# Nanobody variants against a MazG-like domain

The target is an NTP pyrophosphohydrolase MazG-like domain-containing protein from the Terrabacteria group.

Target sequence: MRLQEVQEQVDAWIREHGGYWPEWVLLARLTEEVGEVAAALQRLRGYRPYASQADLAEEVGDVLFILAAFANAQGLHLEECLRQALRKYTQRASTG

Starting nanobody, numbered sequentially along the chain: QVQLQESGGGLVQAGGSLRLSCAASGYTVSSRINGWYRQAPGKEREFVAAINRYANTFYADSVKGRFTISRDNAKNTVYLQMNSLKPEDTAVYYCAAYGSRSDFRIYWGQGTQVTVSS

A model of the two together, with the target as the first chain:
């Protein structure tokens, strides 16, 4: 699935389920979901009998969903955002 | 069932301070994103501030540096400390709670009036 298609599917889902939250609340949720990824990984590495790889995958999916929602709300295209970041990192590695 | 009860509104002179309270029931304030919105006469309801489960805080540009959102988990209450108030802050202020991960809804309180005189 291309990043443009990811953004389109998330947009369609949100519009069918009440529409977008304000940008600040989307950001509040994004930071929260990143924390949940960290918590899920910590539980998995802490040798917990009820921790699972499926729980980690769920939290990663939540991060992707909210990031796509935020990008849609801001009029950002995730593919271009990533391309700009990679160009920047490549320049730093070449000059470093 | 999520219920929110605002209090602490009133009349204050420009430059003054107020603290709004939002008593929550039907959920634990530390388990959801909580926020404050306001609506001036003839205008749409606008975002003011939010606090997430990790206590990260977010503010509209118009209130940043003057307003502080916080919570008291023991009292299950969310606060909005409003300092350096201006006449343009005059509005009905609403407490909000956001749904959990599978629930993209916003739950609203009844609102409390804040009037800032010049």

All structures and outcomes here are computed predictions, and none has been tested by experiment.

## CDR2 and CDR3 at the acidic and aromatic surfaces

When Y54->R in CDR2 and R101->Y in CDR3 are applied to the starting design, binding is predicted to weaken. Beforehand, the binder's Y54 rests on target E32 and G35 and hydrogen-bonds to E36, while its R101 forms salt bridges with target E33, E36, E59 and D62. The variant has no reliable pose, so the loss cannot be traced to either mutation. The starting design remains the running best.

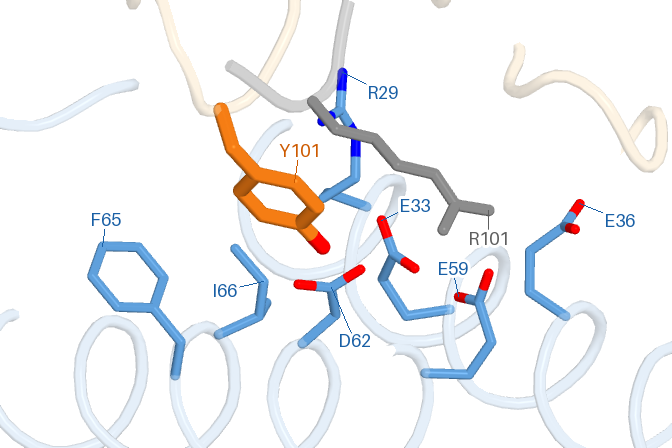
R101->Y near target E33, E36, E59 and D62, with the variant overlaid on the earlier pose, the old side chain in gray, the new one in orange and target residues in blue. The close-ups each come from a single predicted structure, whose polar contacts are dashed; the text goes by what most predictions agree on, which may be fewer bonds.

All told, the variant with R53->K in CDR2 and F104->W in CDR3 is predicted to bind much more strongly. The binder's K53 keeps the salt bridge to target E36 but gives up the one to E32. Its F104 lay against target W13, W21 and F65; W104 also reaches I14, H17, L26 and I66, and hydrogen-bonds to the backbone of G19. The larger ring plausibly fills this hydrophobic pocket better, though the two mutations are not separated. Both enter the running best.

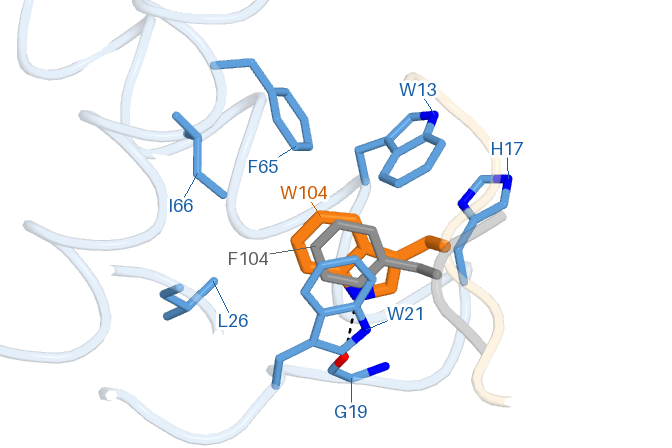
F104->W among target W13, H17, G19, W21, L26, F65 and I66.

Combining Y54->R with the CDR3 mutations Y98->M and G99->I makes the binder far worse in predicted binding. In the running best, Y54 lies along target E32, G35 and E36, Y98 rests on target W21 and V25, and the backbone of G99 hydrogen-bonds to target R29. No dependable pose emerges. Lost aromatic packing or crowding at the glycine could be responsible, and the mutations are dropped.

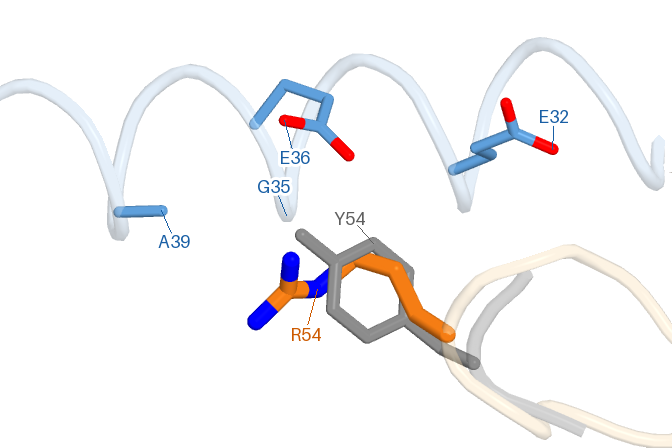
Y54->R beside target E32, G35, E36 and A39.

The predicted grip of the R101->S variant neither tightens nor loosens appreciably. In the running best, the binder's R101 bridges only to target D62, and serine replaces that salt bridge with a hydrogen bond. A positive charge therefore seems dispensable here, despite the acidic surroundings. The running best keeps R101.

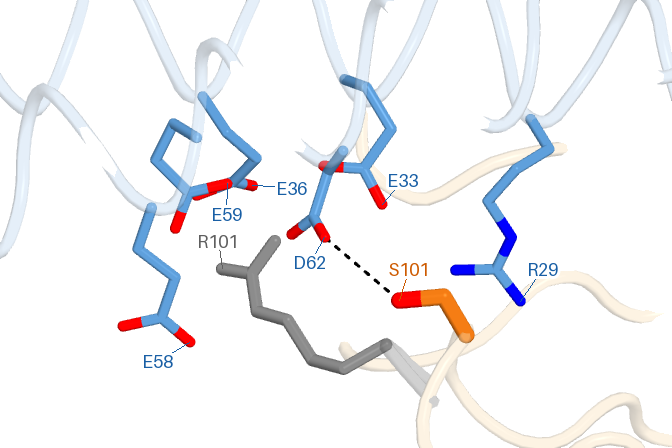
R101->S near target E58, E59 and D62.

## CDR2 along the target helix

Predicted affinity following N52->T and Y54->H in CDR2 and S100->Q in CDR3 decreases relative to the running best. The binder's N52 hydrogen-bonds to target T31 and the backbone of A28, whereas T52 only leans on A28. H54 merely grazes target E32, losing the tyrosine's bond to E36, and Q100 stays as marginal to target R29 as serine was. Nearby, the binder's K53 and F58 lose some packing, and R101 loses its salt bridge. The shorter CDR2 side chains may not reach their partners. None is kept.

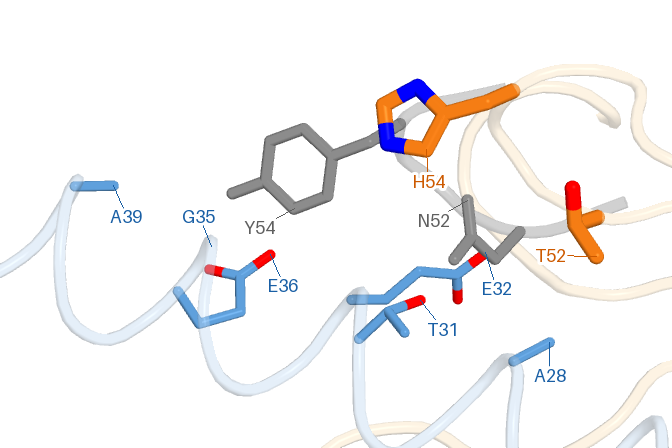
N52->T and Y54->H along target A28, T31, E32, G35 and E36.

Put simply, N56->I in CDR2 together with R101->S should leave the binder sticking about as before. Either side chain at binder position 56 only brushes target T31. This time S101 makes just glancing contact with target W13 and D62, which again suggests that the arginine's salt bridge adds little. The running best is unchanged.

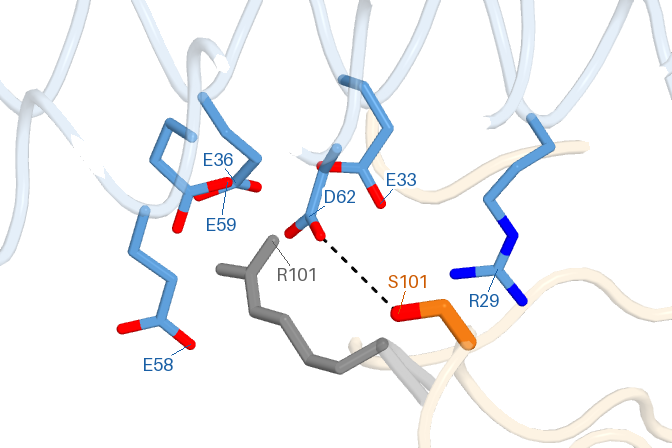
R101->S in the N56->I variant, with target E58, E59 and D62.

When N52->Q, K53->H and Y54->F are applied, binding is expected to weaken sharply. The binder's Q52 retains the hydrogen bonds to target A28 and T31 but not the asparagine's packing. H53 keeps the backbone bond to target E32 and loses the salt bridge to E36. F54, lacking a hydroxyl, rests on E32 alone. Target E36 thus loses its CDR2 partners, a likely cause of the decline. The variant is set aside.

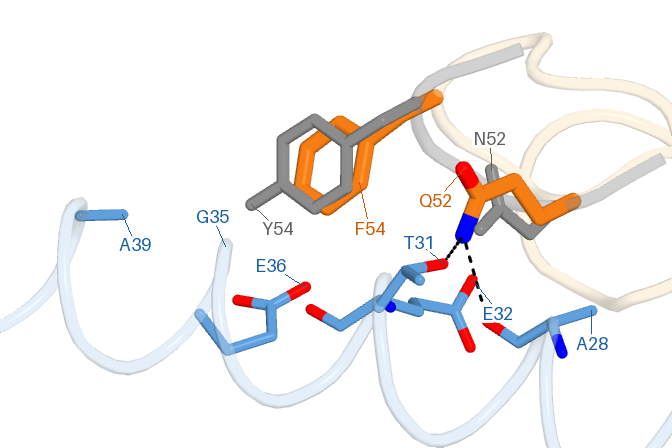
N52->Q and Y54->F beside target A28, T31, E32, G35 and E36.

## The hydrophobic face and its pocket

All told, the variant with F58->V in CDR2, G99->P and W104->E is predicted to bind much more weakly. The binder's F58 normally covers target W24, L27 and A28, and valine offers less surface. Proline constrains the backbone where G99 meets target R29, and glutamate puts a charge where W104 fills the hydrophobic pocket. Any of these could do harm, but the pose is too uncertain to tell them apart. None is carried forward.

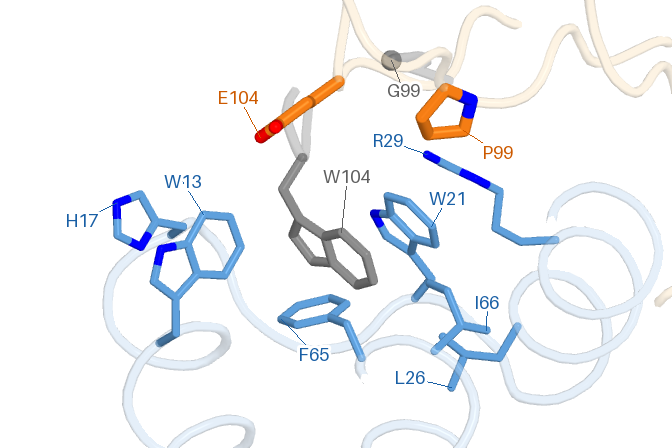
W104->E and G99->P with target W13, W21, L26, R29, F65 and I66.

On its own, I33->H in CDR1 makes the binder far worse in predicted binding. The binder's I33 sits against V25, A28 and R29 on a target helix, and with histidine the model cannot place the binder reliably. This loss belongs to a single position. A flat, polar ring probably fits poorly on a surface suited to an aliphatic side chain. The running best retains I33.

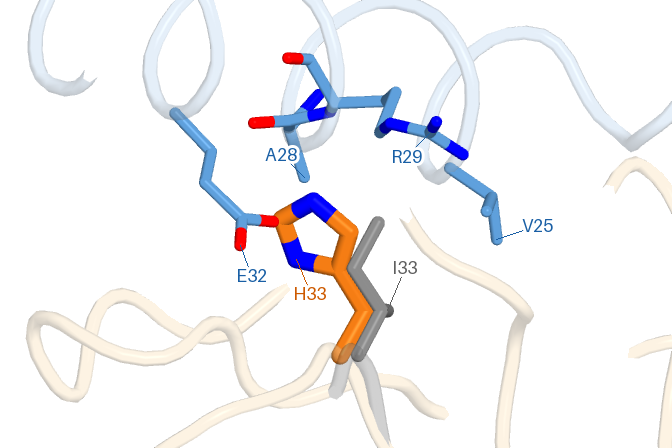
I33->H facing target V25, A28, R29 and E32.

The modelled grip of the variant with N52->T, R101->E and, in CDR3, I106->W loosens greatly. No trustworthy pose is found. Threonine has already been seen to lack N52's hydrogen bonds, glutamate brings a negative charge toward target D62, and tryptophan adds bulk where the binder's I106 meets target W21. Charge repulsion could explain why glutamate at 101 might hurt where serine does not, but it is not isolated. The variant is discarded.

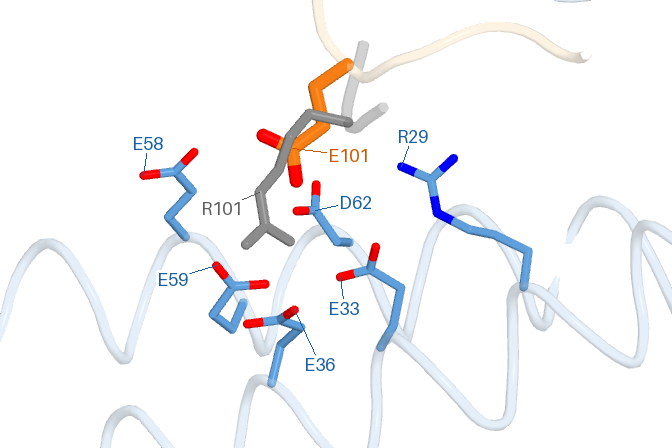
R101->E near target E33, E36, E58, E59 and D62.

Predicted affinity following Y98->L and W104->L falls steeply against the running best. The binder's Y98 and W104 both lie against target W21, with W104 extending into the pocket. The double leucine variant has no convincing pose. Hydrophobicity alone appears insufficient, and at least one of these positions may need a broad aromatic ring. Both original residues stay.

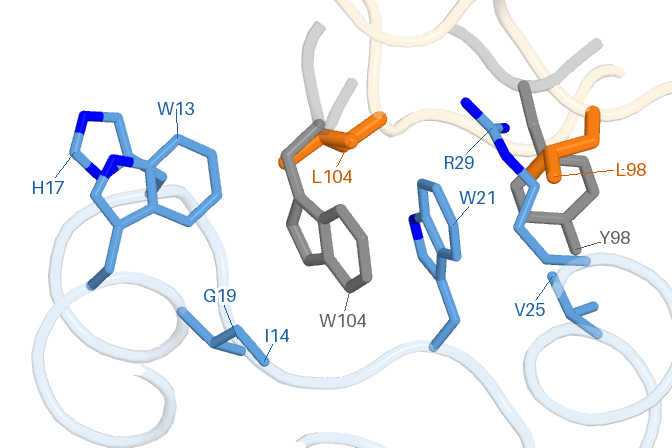
W104->L and Y98->L around target W13, I14, W21 and V25.

## CDR1 and the interface rim

Put simply, I33->L, N56->I and the CDR3 mutation S102->G are predicted to make the binder stick more tightly. Its L33 meets the same target V25, A28 and R29 as isoleucine did, and I56 still only skims target T31. G102 comes lightly against target W13, and W104 gains a backbone hydrogen bond to target W21. Glycine may let CDR3 settle, or leucine may fit more snugly, but neither is tested alone. All three mutations join the running best.

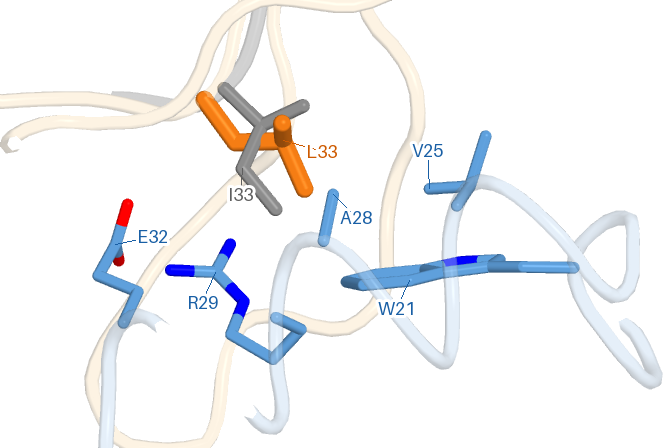
I33->L against target V25, A28 and R29.

When L33->I, Y54->Q and I56->D are applied, binding should weaken greatly. The binder's I33 keeps the same partners as leucine. Q54, however, hardly reaches target E32, giving up the tyrosine's packing and its hydrogen bonds to target E36 and the G35 backbone. D56 has no lasting contact, and K53 no longer lies against E36. Losing the tyrosine is the most visible change, though the other mutations may contribute. The running best stands.

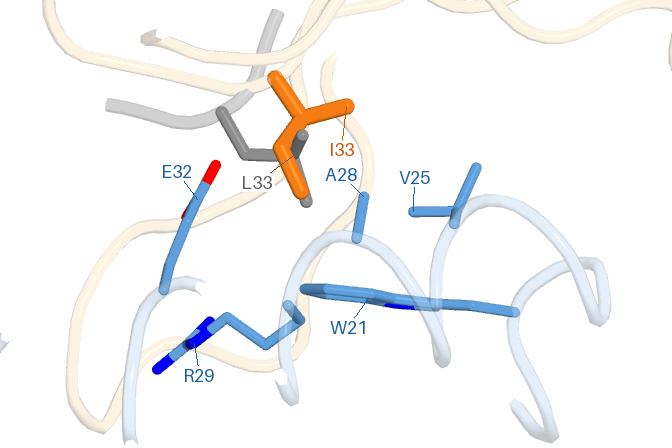
L33->I beside target V25, A28 and R29.

All told, the variant with N34->H in CDR1 is predicted to bind more strongly. Neither asparagine nor histidine at this binder position touches the target consistently, so the contacts do not explain the gain. An indirect effect on the neighboring L33 or on loop shape is possible. H34 becomes part of the running best.

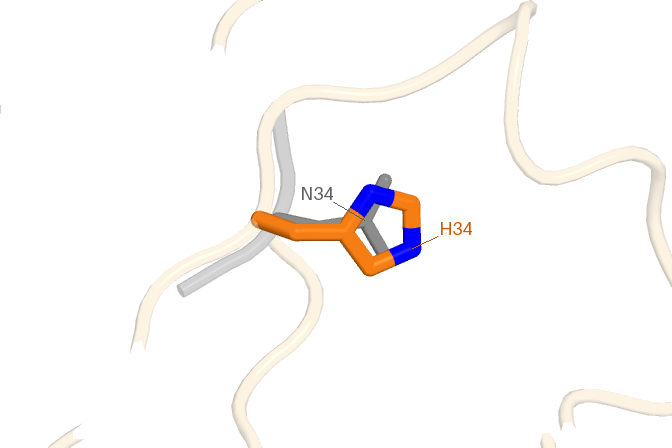
N34->H, with no target residue close enough to be drawn.

Together, L33->P, Y54->M and G99->R make the binder much worse in predicted binding. The model offers no secure pose. Proline could distort the binder where L33 meets target V25 and A28, methionine cannot reproduce the hydroxyl bond to target E36, and arginine at 99 would bring a like charge near target R29. Their separate effects are unknown, and none is adopted.

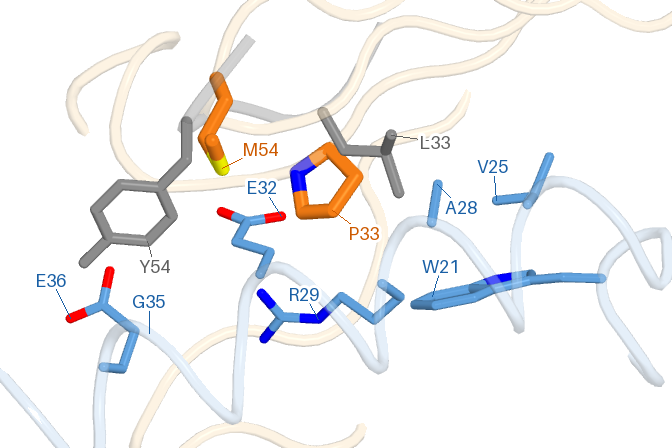
L33->P and Y54->M along target V25, A28, R29, E32, G35 and E36.

## CDR3 and the neighboring charges

The predicted grip of the variant with S100->P and R105->S, both in CDR3, stays about the same. The binder's S100 only grazes target R29, and proline loses that touch. Neither side chain at 105 engages the target steadily. These positions seem tolerant because they contribute so little contact. The running best is not replaced.

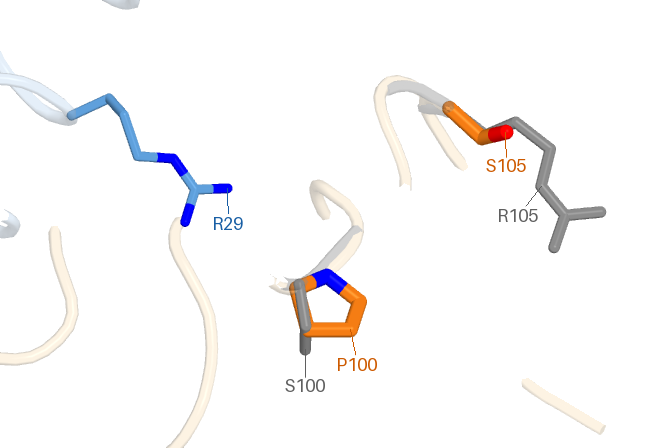
S100->P and R105->S, with target R29.

Predicted affinity following K53->R, G102->S and W104->F, which all restore starting residues, drops far below that of the running best. The binder's R53 regains a salt bridge to target E32 but sits close to the positive R29 of the target. S102 brushes target W13 much as glycine does. F104 still meets target W13, I14, W21 and F65, but loses H17, L26, I66 and the hydrogen bonds to G19 and W21. An underfilled pocket and charge repulsion are both plausible causes. The reversions are not kept.

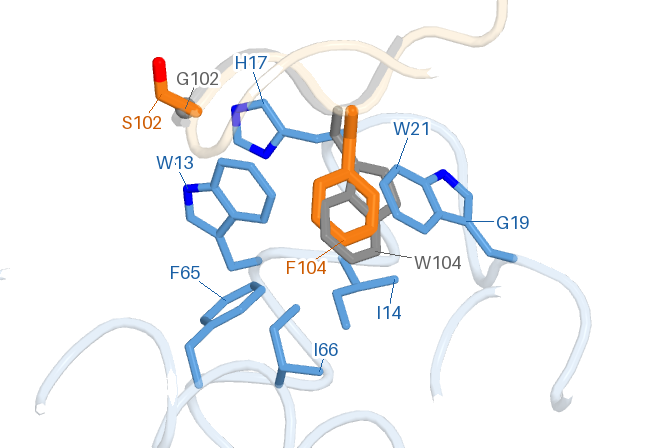
W104->F and G102->S near target W13, I14, H17, G19, W21, F65 and I66.

## What the target asks of a binder

The best design overall carries I33->L, N34->H, R53->K, N56->I, S102->G and F104->W. It is predicted to bind far better than the start, with moderate confidence in the modelled interface.

Final sequence: QVQLQESGGGLVQAGGSLRLSCAASGYTVSSRLHGWYRQAPGKEREFVAAINKYAITFYADSVKGRFTISRDNAKNTVYLQMNSLKPEDTAVYYCAAYGSRGDWRIYWGQGTQVTVSS

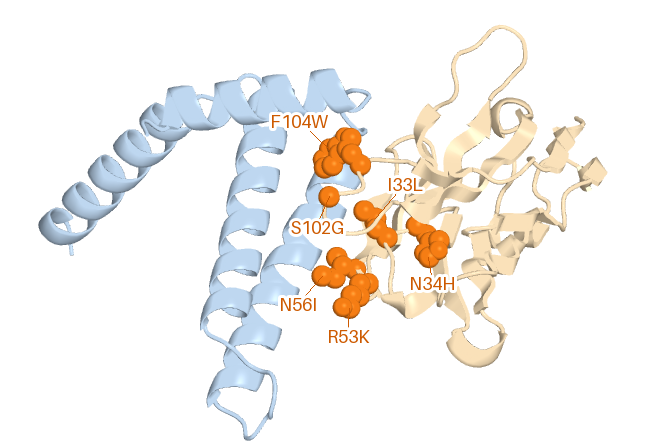
The whole final complex, with the target in pale blue, the binder in pale orange and the side chains that differ from the start as orange spheres.

The predictions favor tryptophan at binder position 104, filling the pocket around target W13, W21, L26 and F65 and donating a hydrogen bond to the G19 backbone. They also favor leucine or isoleucine at 33, against target V25 and A28. The binder's Y98 and I106 cover target W21, while F58 and the framework residues Y37 and F47 cover the stretch from target P22 to A28. Glycine at 99 keeps a backbone bond to target R29.

On the polar side, the favored binder has N52 bonding to target A28 and T31, with K53 and Y54 both engaging target E36. Every variant replacing Y54 fares worse, although each carries other mutations too. The binder's R101 ends up bridging to target E58, E59 and D62, yet serine there was tolerated in an earlier design. Binder positions 100 and 105 appear permissive, and H34 helps for reasons the contacts do not reveal.

The predictions argue most directly against histidine at binder position 33. With less certainty, since the mutations come in groups, they also disfavor smaller or charged residues at 104, losing the aromatic rings at 54 and 98, replacing G99, and placing like charges near target R29 or D62.